# Redesigning a minibinder for a Lachnospiraceae protein

The target is an Immunity protein 63 domain-containing protein from Lachnospiraceae.

Target sequence: MSESAALFRKGRYVTEKDLDIIINIFKDMKFVAGRKSELDEKDSGWVLSFVNDDWIKRWEGYYYQENGMDDNDHIIIYFYKNARDSFFEYIPSMKQYLPYYLLVDNMLRREKTLLEFLHRYFILFPEDVFWGDYFYTKDDIDKVYAKVPWNENWCYEDPKTF

Starting binder: SLNMDVKEVRIEIGKLTRKLRDPEITEADIARMEELLAYVEEVRRAGTDPNDGRMNHLQKGLKRALERARA

Backbone model:
Amino acid sequence: MSESAALFRKGRYVTEKDLDIIINIFKDMKFVAGRKSELDEKDSGWVLSFVNDDWIKRWEGYYYQENGMDDNDHIIIYFYKNARDSFFEYIPSMKQYLPYYLLVDNMLRREKTLLEFLHRYFILFPEDVFWGDYFYTKDDIDKVYAKVPWNENWCYEDPKTF
Amino acid sequence: SLNMDVKEVRIEIGKLTRKLRDPEITEADIARMEELLAYVEEVRRAGTDPNDGRMNHLQKGLKRALERARA
Repeated sequence: MSESAALFRKGRYVTEKDLDIIINIFKDMKFVAGRKSELDEKDSGWVLSFVNDDWIKRWEGYYYQENGMDDNDHIIIYFYKNARDSFFEYIPSMKQYLPYYLLVDNMLRREKTLLEFLHRYFILFPEDVFWGDYFYTKDDIDKVYAKVPWNENWCYEDPKTF
Repeated sequence: SLNMDVKEVRIEIGKLTRKLRDPEITEADIARMEELLAYVEEVRRAGTDPNDGRMNHLQKGLKRALERARA
């Protein structure tokens, strides 16, 4: 069963440049975009599979079935170019209803990869909000990122406890 | 199996949750959200959609939208 998460931005204007930024953040984390597929018929967005580059090099040409990709080696991101009628959620810190534009397919067993991504992401987009089990701001992510040892369950816990 | 298209369901959920921004949400709208939640929960239980993360997101959002609409 998947445990999905989402990113919300004040102002709904996202572009392919935003997608390129996300791809570059993952690339800096040593994750490469494998398959880029259209999400729906009407050019509404994309689904991207990001895969740990070190894993690909070890298993080049061989199927995942026998040695299985670790969940942390792979993350699926849905990117919505136009989330007009997809879903609106109330974002407490912004006090308004917003559509999401980025969906994380499953944060379960990807908590470290997701934390590394969000730390870098919030440098560029400090006003965006992440919806895991709770709503997390840049300040919340900064607290989790700075803590040693890191909290393996951060995206399932109330950020008031950070 | 159900003849509902997941894309059409997603679009309808978007339209209904947009109404929560306005005082126009009706009891019929709430009843419809409950029906769509049941559909999404059944799709997830049955494992008939390859994109379970999208289904989870719809379920999670509908539950929260209904809590807000009923308050």

Nothing here comes from an assay: every structure and every effect on binding is a model's prediction.

## R to L at position 10, R to F at position 44

In the starting binder, our first lead, R10 in helix 1 forms a salt bridge with target D40, and R44 in helix 2 rests against target M1. Does making both hydrophobic affect binding?

It seems to: predicted binding weakens sharply, with no reliable bound structure. Losing the charge pair may contribute, but either substitution could be responsible.

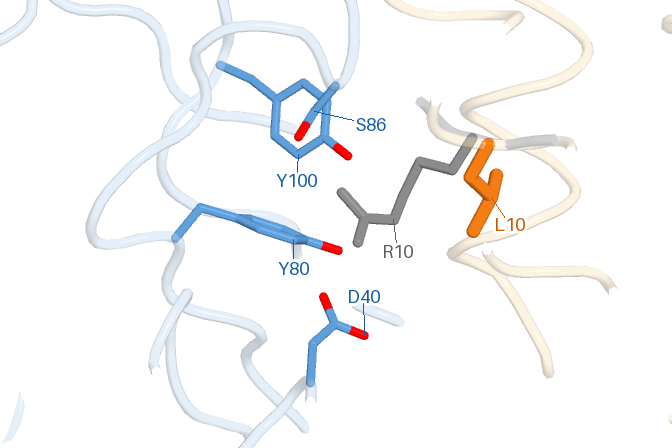
R to L at position 10, overlaid on the earlier pose near target D40, with the old side chain gray, the new one orange and target residues blue. Here and below, any dashes link polar atoms that lie close in one sampled model; the text counts only contacts that most of the models share.

## R to K at position 44, R to F at position 64

Binder R44 touches target M1. R64, in helix 3, pairs with target E89, lies against W131 and F135, and hydrogen-bonds to the Y90 backbone. Do lysine and phenylalanine make a stronger binder or a weaker one?

A much weaker one, predicts the model, which cannot place it confidently. Phenylalanine might suit the aromatic neighbours, but it cannot replace arginine's polar bonds. The lysine may also cost something.

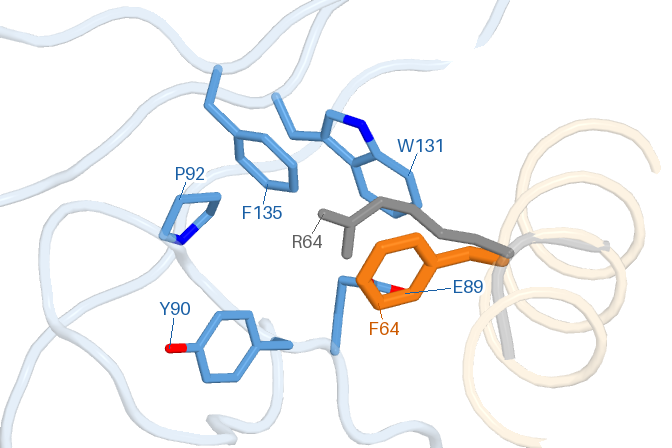
R to F at position 64, overlaid on the earlier pose near target E89, Y90, W131 and F135.

## I to F at position 13, R to F at position 18

On binder helix 1, I13 meets target F87 and R18 meets target F88. With phenylalanine at both positions, is binding tightened or loosened?

Greatly loosened, in the prediction, and no convincing complex emerges. Aromatic rings can stack well, but perhaps there is no room for one or both here.

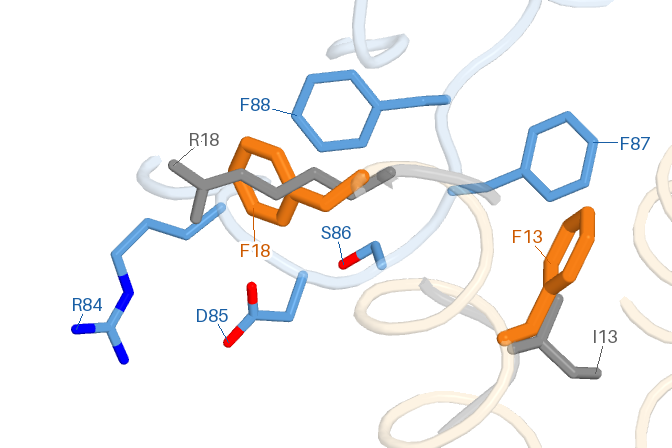
Phenylalanines at positions 13 and 18, overlaid on the earlier pose near target F87 and F88.

## K to A at position 7, N to H at position 56

Binder K7, in helix 1, leans on target D40. N56, in helix 3, hydrogen-bonds to target S2 and S4. How do alanine and histidine alter recognition?

Predicted recognition improves, and this design becomes the current lead. H56 keeps the bonds to target S4 and lies along S2, E3 and S4, while A7 just grazes target K42. Binder R10 and R54 also gain salt bridges to target D43. The ring's broader contact may help, though neither substitution is tested alone.

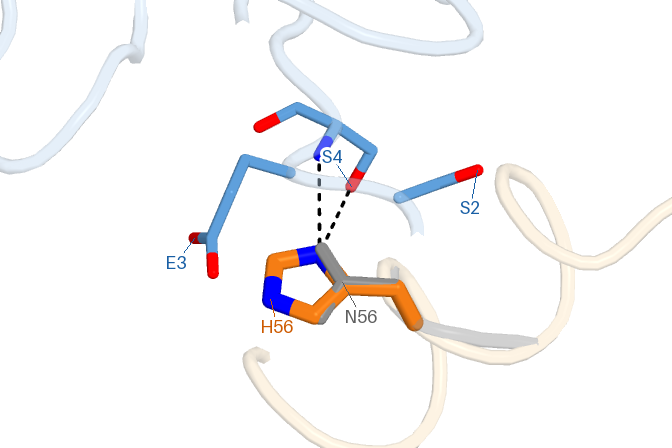
N to H at position 56, beside target S2, E3 and S4.

## N to W at position 51, G to N at position 53

Binder loop residue N51 hydrogen-bonds to target Y78, and the backbone of G53, early in helix 3, to target D105. What's the call on tryptophan and asparagine: keep, cut or indifferent?

Cut: computed binding is far worse, and the binder's placement becomes uncertain. Both substitutions add bulk, which may crowd a spot where the backbone approaches the target.

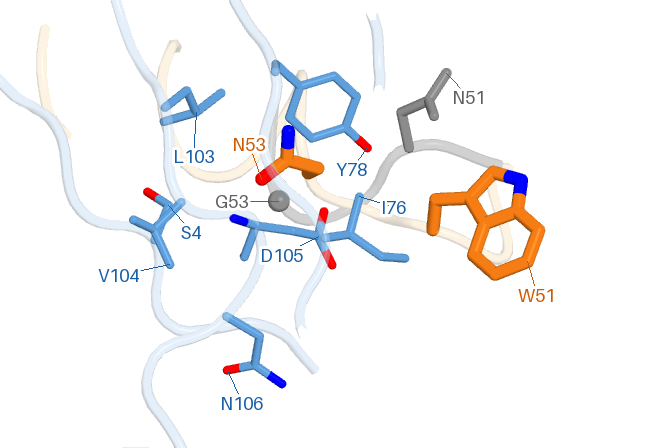
Tryptophan at position 51 and asparagine at 53, overlaid on the earlier pose near target Y78, L103 and D105.

## E to D at position 8

Binder E8, in helix 1, forms a salt bridge with target K42. If we shorten it to aspartate, do we lose affinity?

No, predicted affinity is about the same, and the current lead stays. D8 still reaches target K42, suggesting that either acid is long enough.

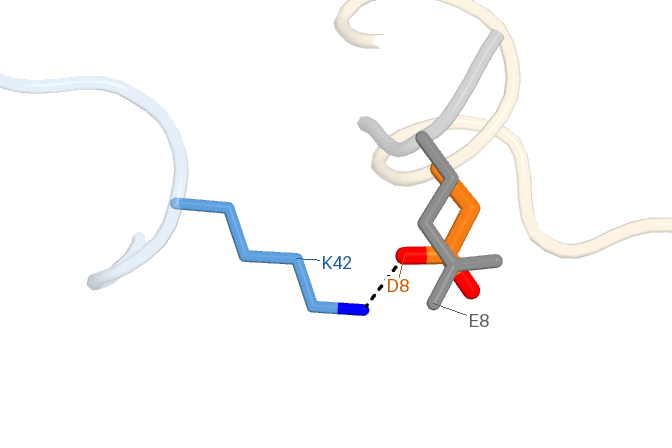
E to D at position 8, beside target K42.

## I to V at position 11, L to F at position 62

Binder I11, in helix 1, sits against target K42, while L62, in helix 3, only brushes target F87. Do valine and phenylalanine make a difference?

Apparently so: modelled binding is much weaker, without a dependable pose. Valine favors helices less, and phenylalanine might disturb the binder's own packing, but the contacts don't settle the cause.

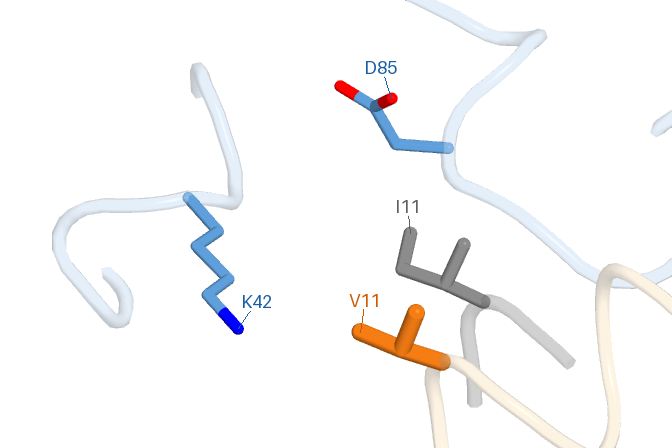
I to V at position 11, near target K42 and D85.

## R to D at position 44, K to A at position 60

In the current lead, R44 touches target M1 and bonds to the S2 backbone. K60, in helix 3, lies against target W131 and bonds to the backbones of S4 and G132. Is the design with aspartate and alanine stronger or weaker?

Far weaker, by prediction, with no clear docking position. Neither new side chain can donate a hydrogen bond, so two attachments to the target backbone probably disappear together.

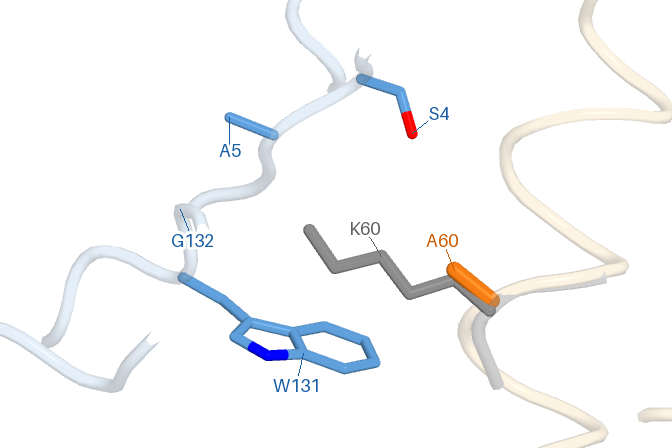
K to A at position 60, overlaid on the earlier pose near target S4, W131 and G132.

## H to L at position 57

Binder H57, in helix 3, sits among target Y100, L103 and W131, with its backbone bonded to target S4. Does leucine tighten or loosen binding?

It tightens predicted binding, and the substitution joins the current lead. L57 retains those contacts and adds target A6 and F87. This largely hydrophobic pocket probably prefers a nonpolar side chain to histidine, whose ring nitrogens are costly to bury without partners.

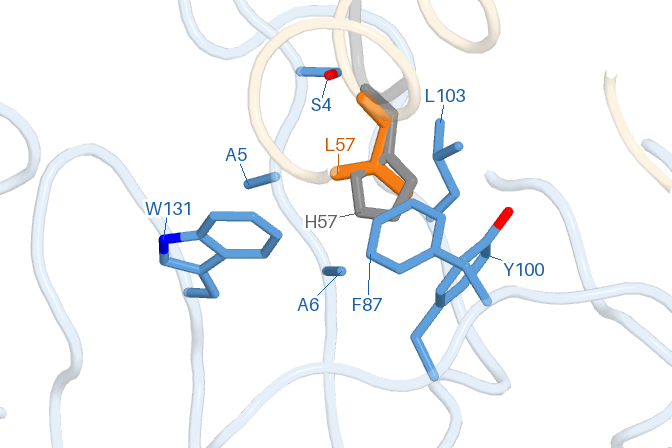
H to L at position 57, among target A6, F87, Y100, L103 and W131.

## A to K at position 7, R to F at position 68

Binder A7 grazes target K42. R68, late in helix 3, rests on target Y90 and Y97 and hydrogen-bonds to the latter. What do lysine and phenylalanine do to recognition?

Modelled recognition worsens greatly. K7 only skims target D40 and K42, and F68 hardly reaches target Y97. Losing arginine's hold on the tyrosines is a likely cause, though restoring lysine may also undo some of the earlier gain.

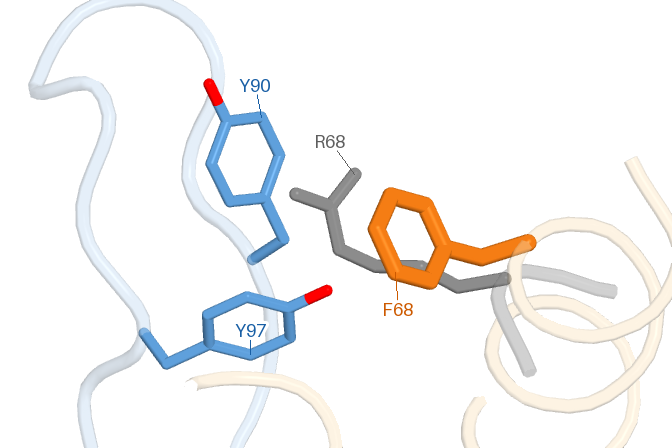
R to F at position 68, beside target Y90 and Y97.

## K to W at position 60, G to L at position 61

Binder K60 links target S4, W131 and G132, and its neighbour G61 lightly touches target F87, E89 and W131. Should we keep or cut tryptophan and leucine here?

Cut them: expected binding falls steeply, and the model finds no trustworthy arrangement. Lysine's hydrogen-bonding tip is gone, and the added bulk may push helix 3 away.

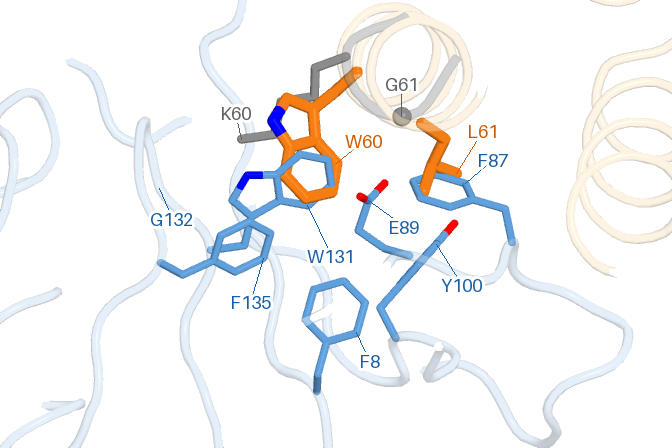
Tryptophan at position 60 and leucine at 61, overlaid on the earlier pose near target F87, E89, W131 and G132.

## L to V at position 57, G to V at position 61

Binder L57 fills the hydrophobic pocket, with G61 at its edge near target F87. Does valine at both positions cost affinity?

Yes, predicted affinity drops a long way. V57 loses target A6, F87 and W131, although V61 now presses against target F87 and Y100. Contact at the rim apparently cannot make up for an underfilled pocket, and two beta-branched residues may also destabilize the helix.

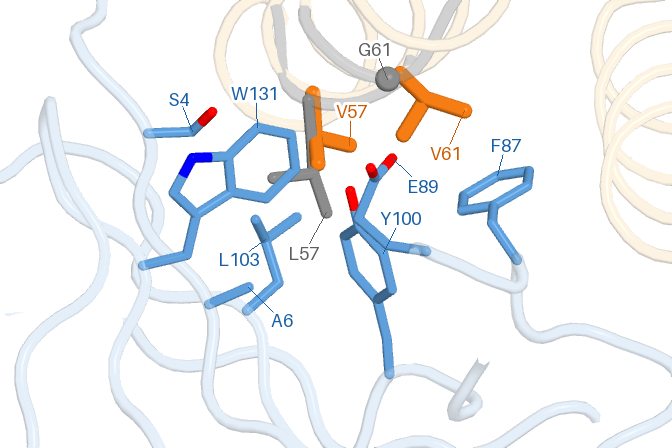
Valines at positions 57 and 61, among target A6, F87, Y100, L103 and W131.

## R to H at position 10, G to T at position 53

Binder R10 pairs with target D40, and the G53 backbone now bonds to target S4. Do histidine and threonine affect binding?

They seem to: computed binding is much weaker, and the bound geometry is unresolved. Histidine is shorter than arginine and mostly neutral, so it probably pairs poorly with the target's acids. Threonine may also crowd the start of helix 3.

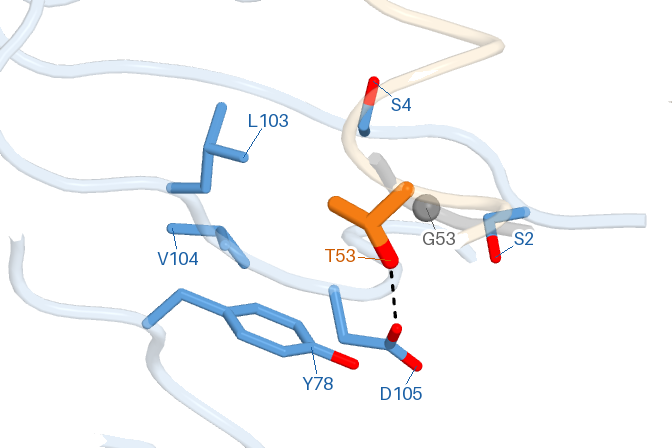
G to T at position 53, near target S4, Y78, L103 and D105.

## L to M at position 57, K to R at position 63

Binder L57 occupies the pocket beside target W131, while K63, also in helix 3, has no consistent target contact. Do methionine and arginine give a stronger or weaker binder?

Neither: predicted binding is roughly equivalent, so the current lead stands. M57 keeps the pocket contacts and adds target S4 and A5, binder H56 loses its packing against target S4, and R63 remains unengaged. The pocket appears to accept either leucine or flexible methionine.

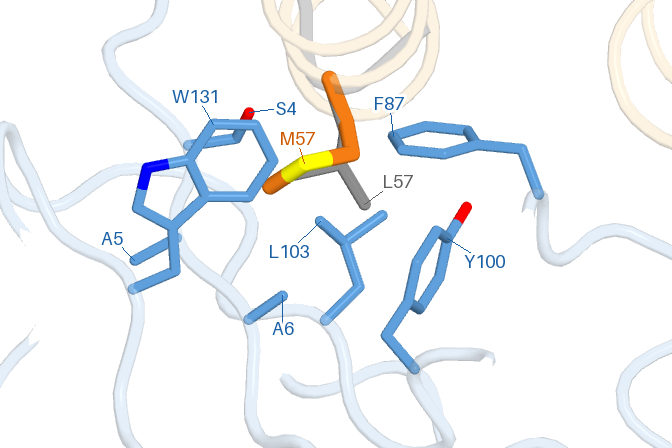
L to M at position 57, among target A5, A6, F87, Y100, L103 and W131.

## R to K at position 21, G to A at position 53

Binder R21, in helix 1, lies against target F88 and Y97, and G53 bonds through its backbone to target S4. Are lysine and alanine worth keeping?

No, modelled binding worsens. Both retain those contacts, and A53 adds target D105. However, binder R10 loses its bridge to target D40, and binder N51 and R54 lose contacts with target Y78. Even a methyl group may shift the binder, though lysine could share the blame.

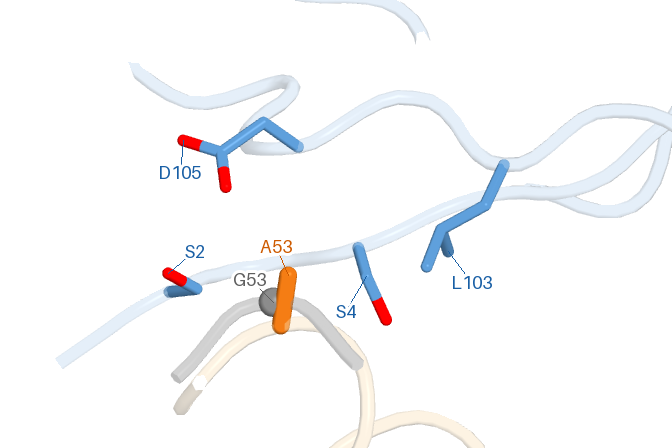
G to A at position 53, near target S4, L103 and D105.

## I to L at position 13, A to R at position 46

Binder I13 now only brushes target F87, and A46, in helix 2, makes no regular target contact. How does recognition change with leucine and arginine?

It improves in the model, and both substitutions enter the current lead. L13 settles against target F87, while R46 finds no lasting partner. Binder D5 and E8 gain salt bridges to target K42, and A7 packs against it, though some contacts go, including the bridge from R10 to target D40. Leucine's shape may seat helix 1 better, but an indirect contribution from arginine remains possible.

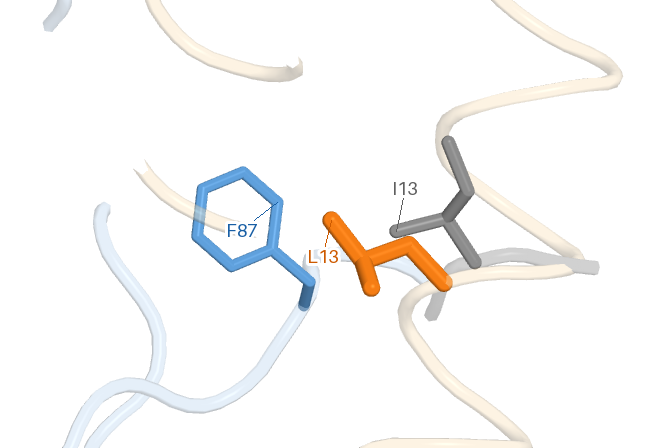
I to L at position 13, beside target F87.

## R to V at position 44

Binder R44 lies along target M1 and bonds to the S2 backbone. Is binding tighter or looser with valine?

Looser, according to the prediction. V44 scarcely reaches target M1, and both it and binder D52 are left without a bond to target S2. Despite new hydrogen bonds elsewhere, arginine's long polar reach seems to be missed.

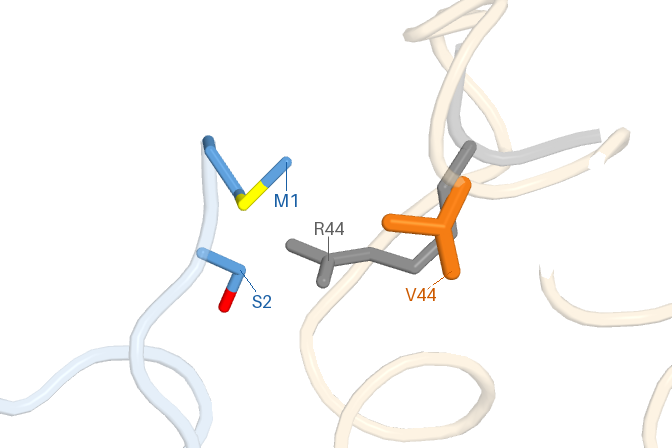
R to V at position 44, beside target M1 and S2.

## R to Y at position 10, R to M at position 21

Binder R10 now pairs with target D43, bonds to the D85 backbone and touches S86. R21 rests on target F88 and Y97. If we install tyrosine and methionine, do we lose affinity?

Yes, computed affinity falls sharply. M21 keeps its neighbours, but Y10 switches to target F87 and Y100, and binder A7 and E8 lose contacts with target K42. The lost salt bridges are the likelier cause, although the substitutions aren't separated.

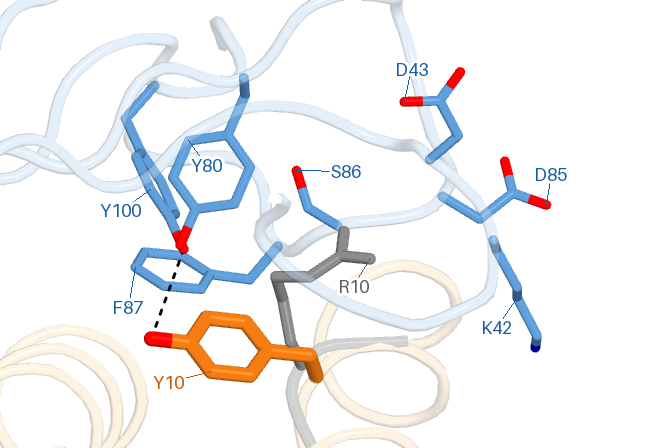
R to Y at position 10, near target D43, D85, F87 and Y100.

## K to Q at position 60

Binder K60 lies across target W131 and bonds to the S4 and G132 backbones. Does glutamine change how it binds?

It seems to: predicted binding is far weaker, with no credible pose. Glutamine can donate hydrogen bonds too, so this lone substitution suggests that lysine's charge, reach or both matter.

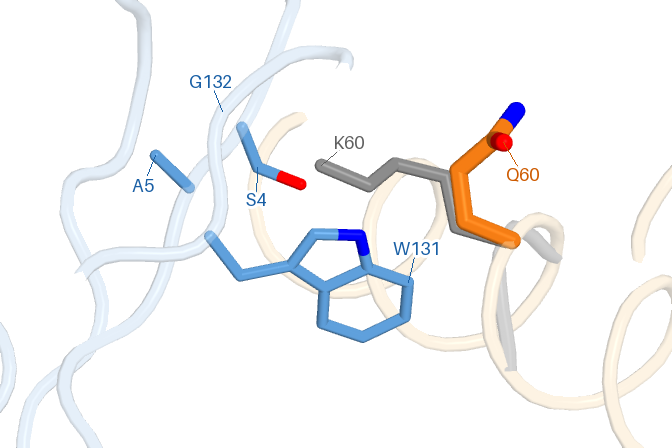
K to Q at position 60, overlaid on the earlier pose near target S4, W131 and G132.

## The final design and what the target wants

The best design carries K to A at position 7, I to L at position 13, A to R at position 46, N to H at position 56 and H to L at position 57. It is predicted to bind far better than the start, with a confidently modelled interface.

Final binder: SLNMDVAEVRIELGKLTRKLRDPEITEADIARMEELLAYVEEVRRRGTDPNDGRMHLLQKGLKRALERARA

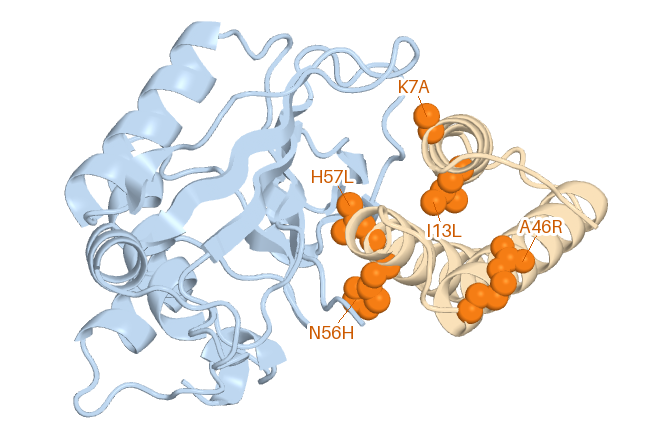
The final complex, with the target pale blue, the binder pale orange and side chains that differ from the start as orange spheres.

On binder helix 3, the predictions favor leucine or methionine at position 57, in the pocket formed by target A6, F87, Y100, L103 and W131. Around it they favor long, positive side chains: lysine at 60 for the target's S4 and G132 backbones, and arginine at 44, on helix 2, for target M1 and S2.

Evidence from paired substitutions is less direct. It supports arginine at 10 for the target's acidic loop around D43, at 64 for target E89, and at 68 for target Y90 and Y97. It also favors leucine at 13 against target F87, histidine at 56 along target E3 and S4, and alanine at 7 beside target K42, with which either acid at 8 can pair.

The predictions argue against trading those positive side chains for neutral or acidic ones, shrinking position 57, or enlarging the glycines at 53 and 61. Although the target surface is rich in aromatic rings, every design that adds phenylalanine, tyrosine or tryptophan, always alongside another substitution, is predicted to bind much worse.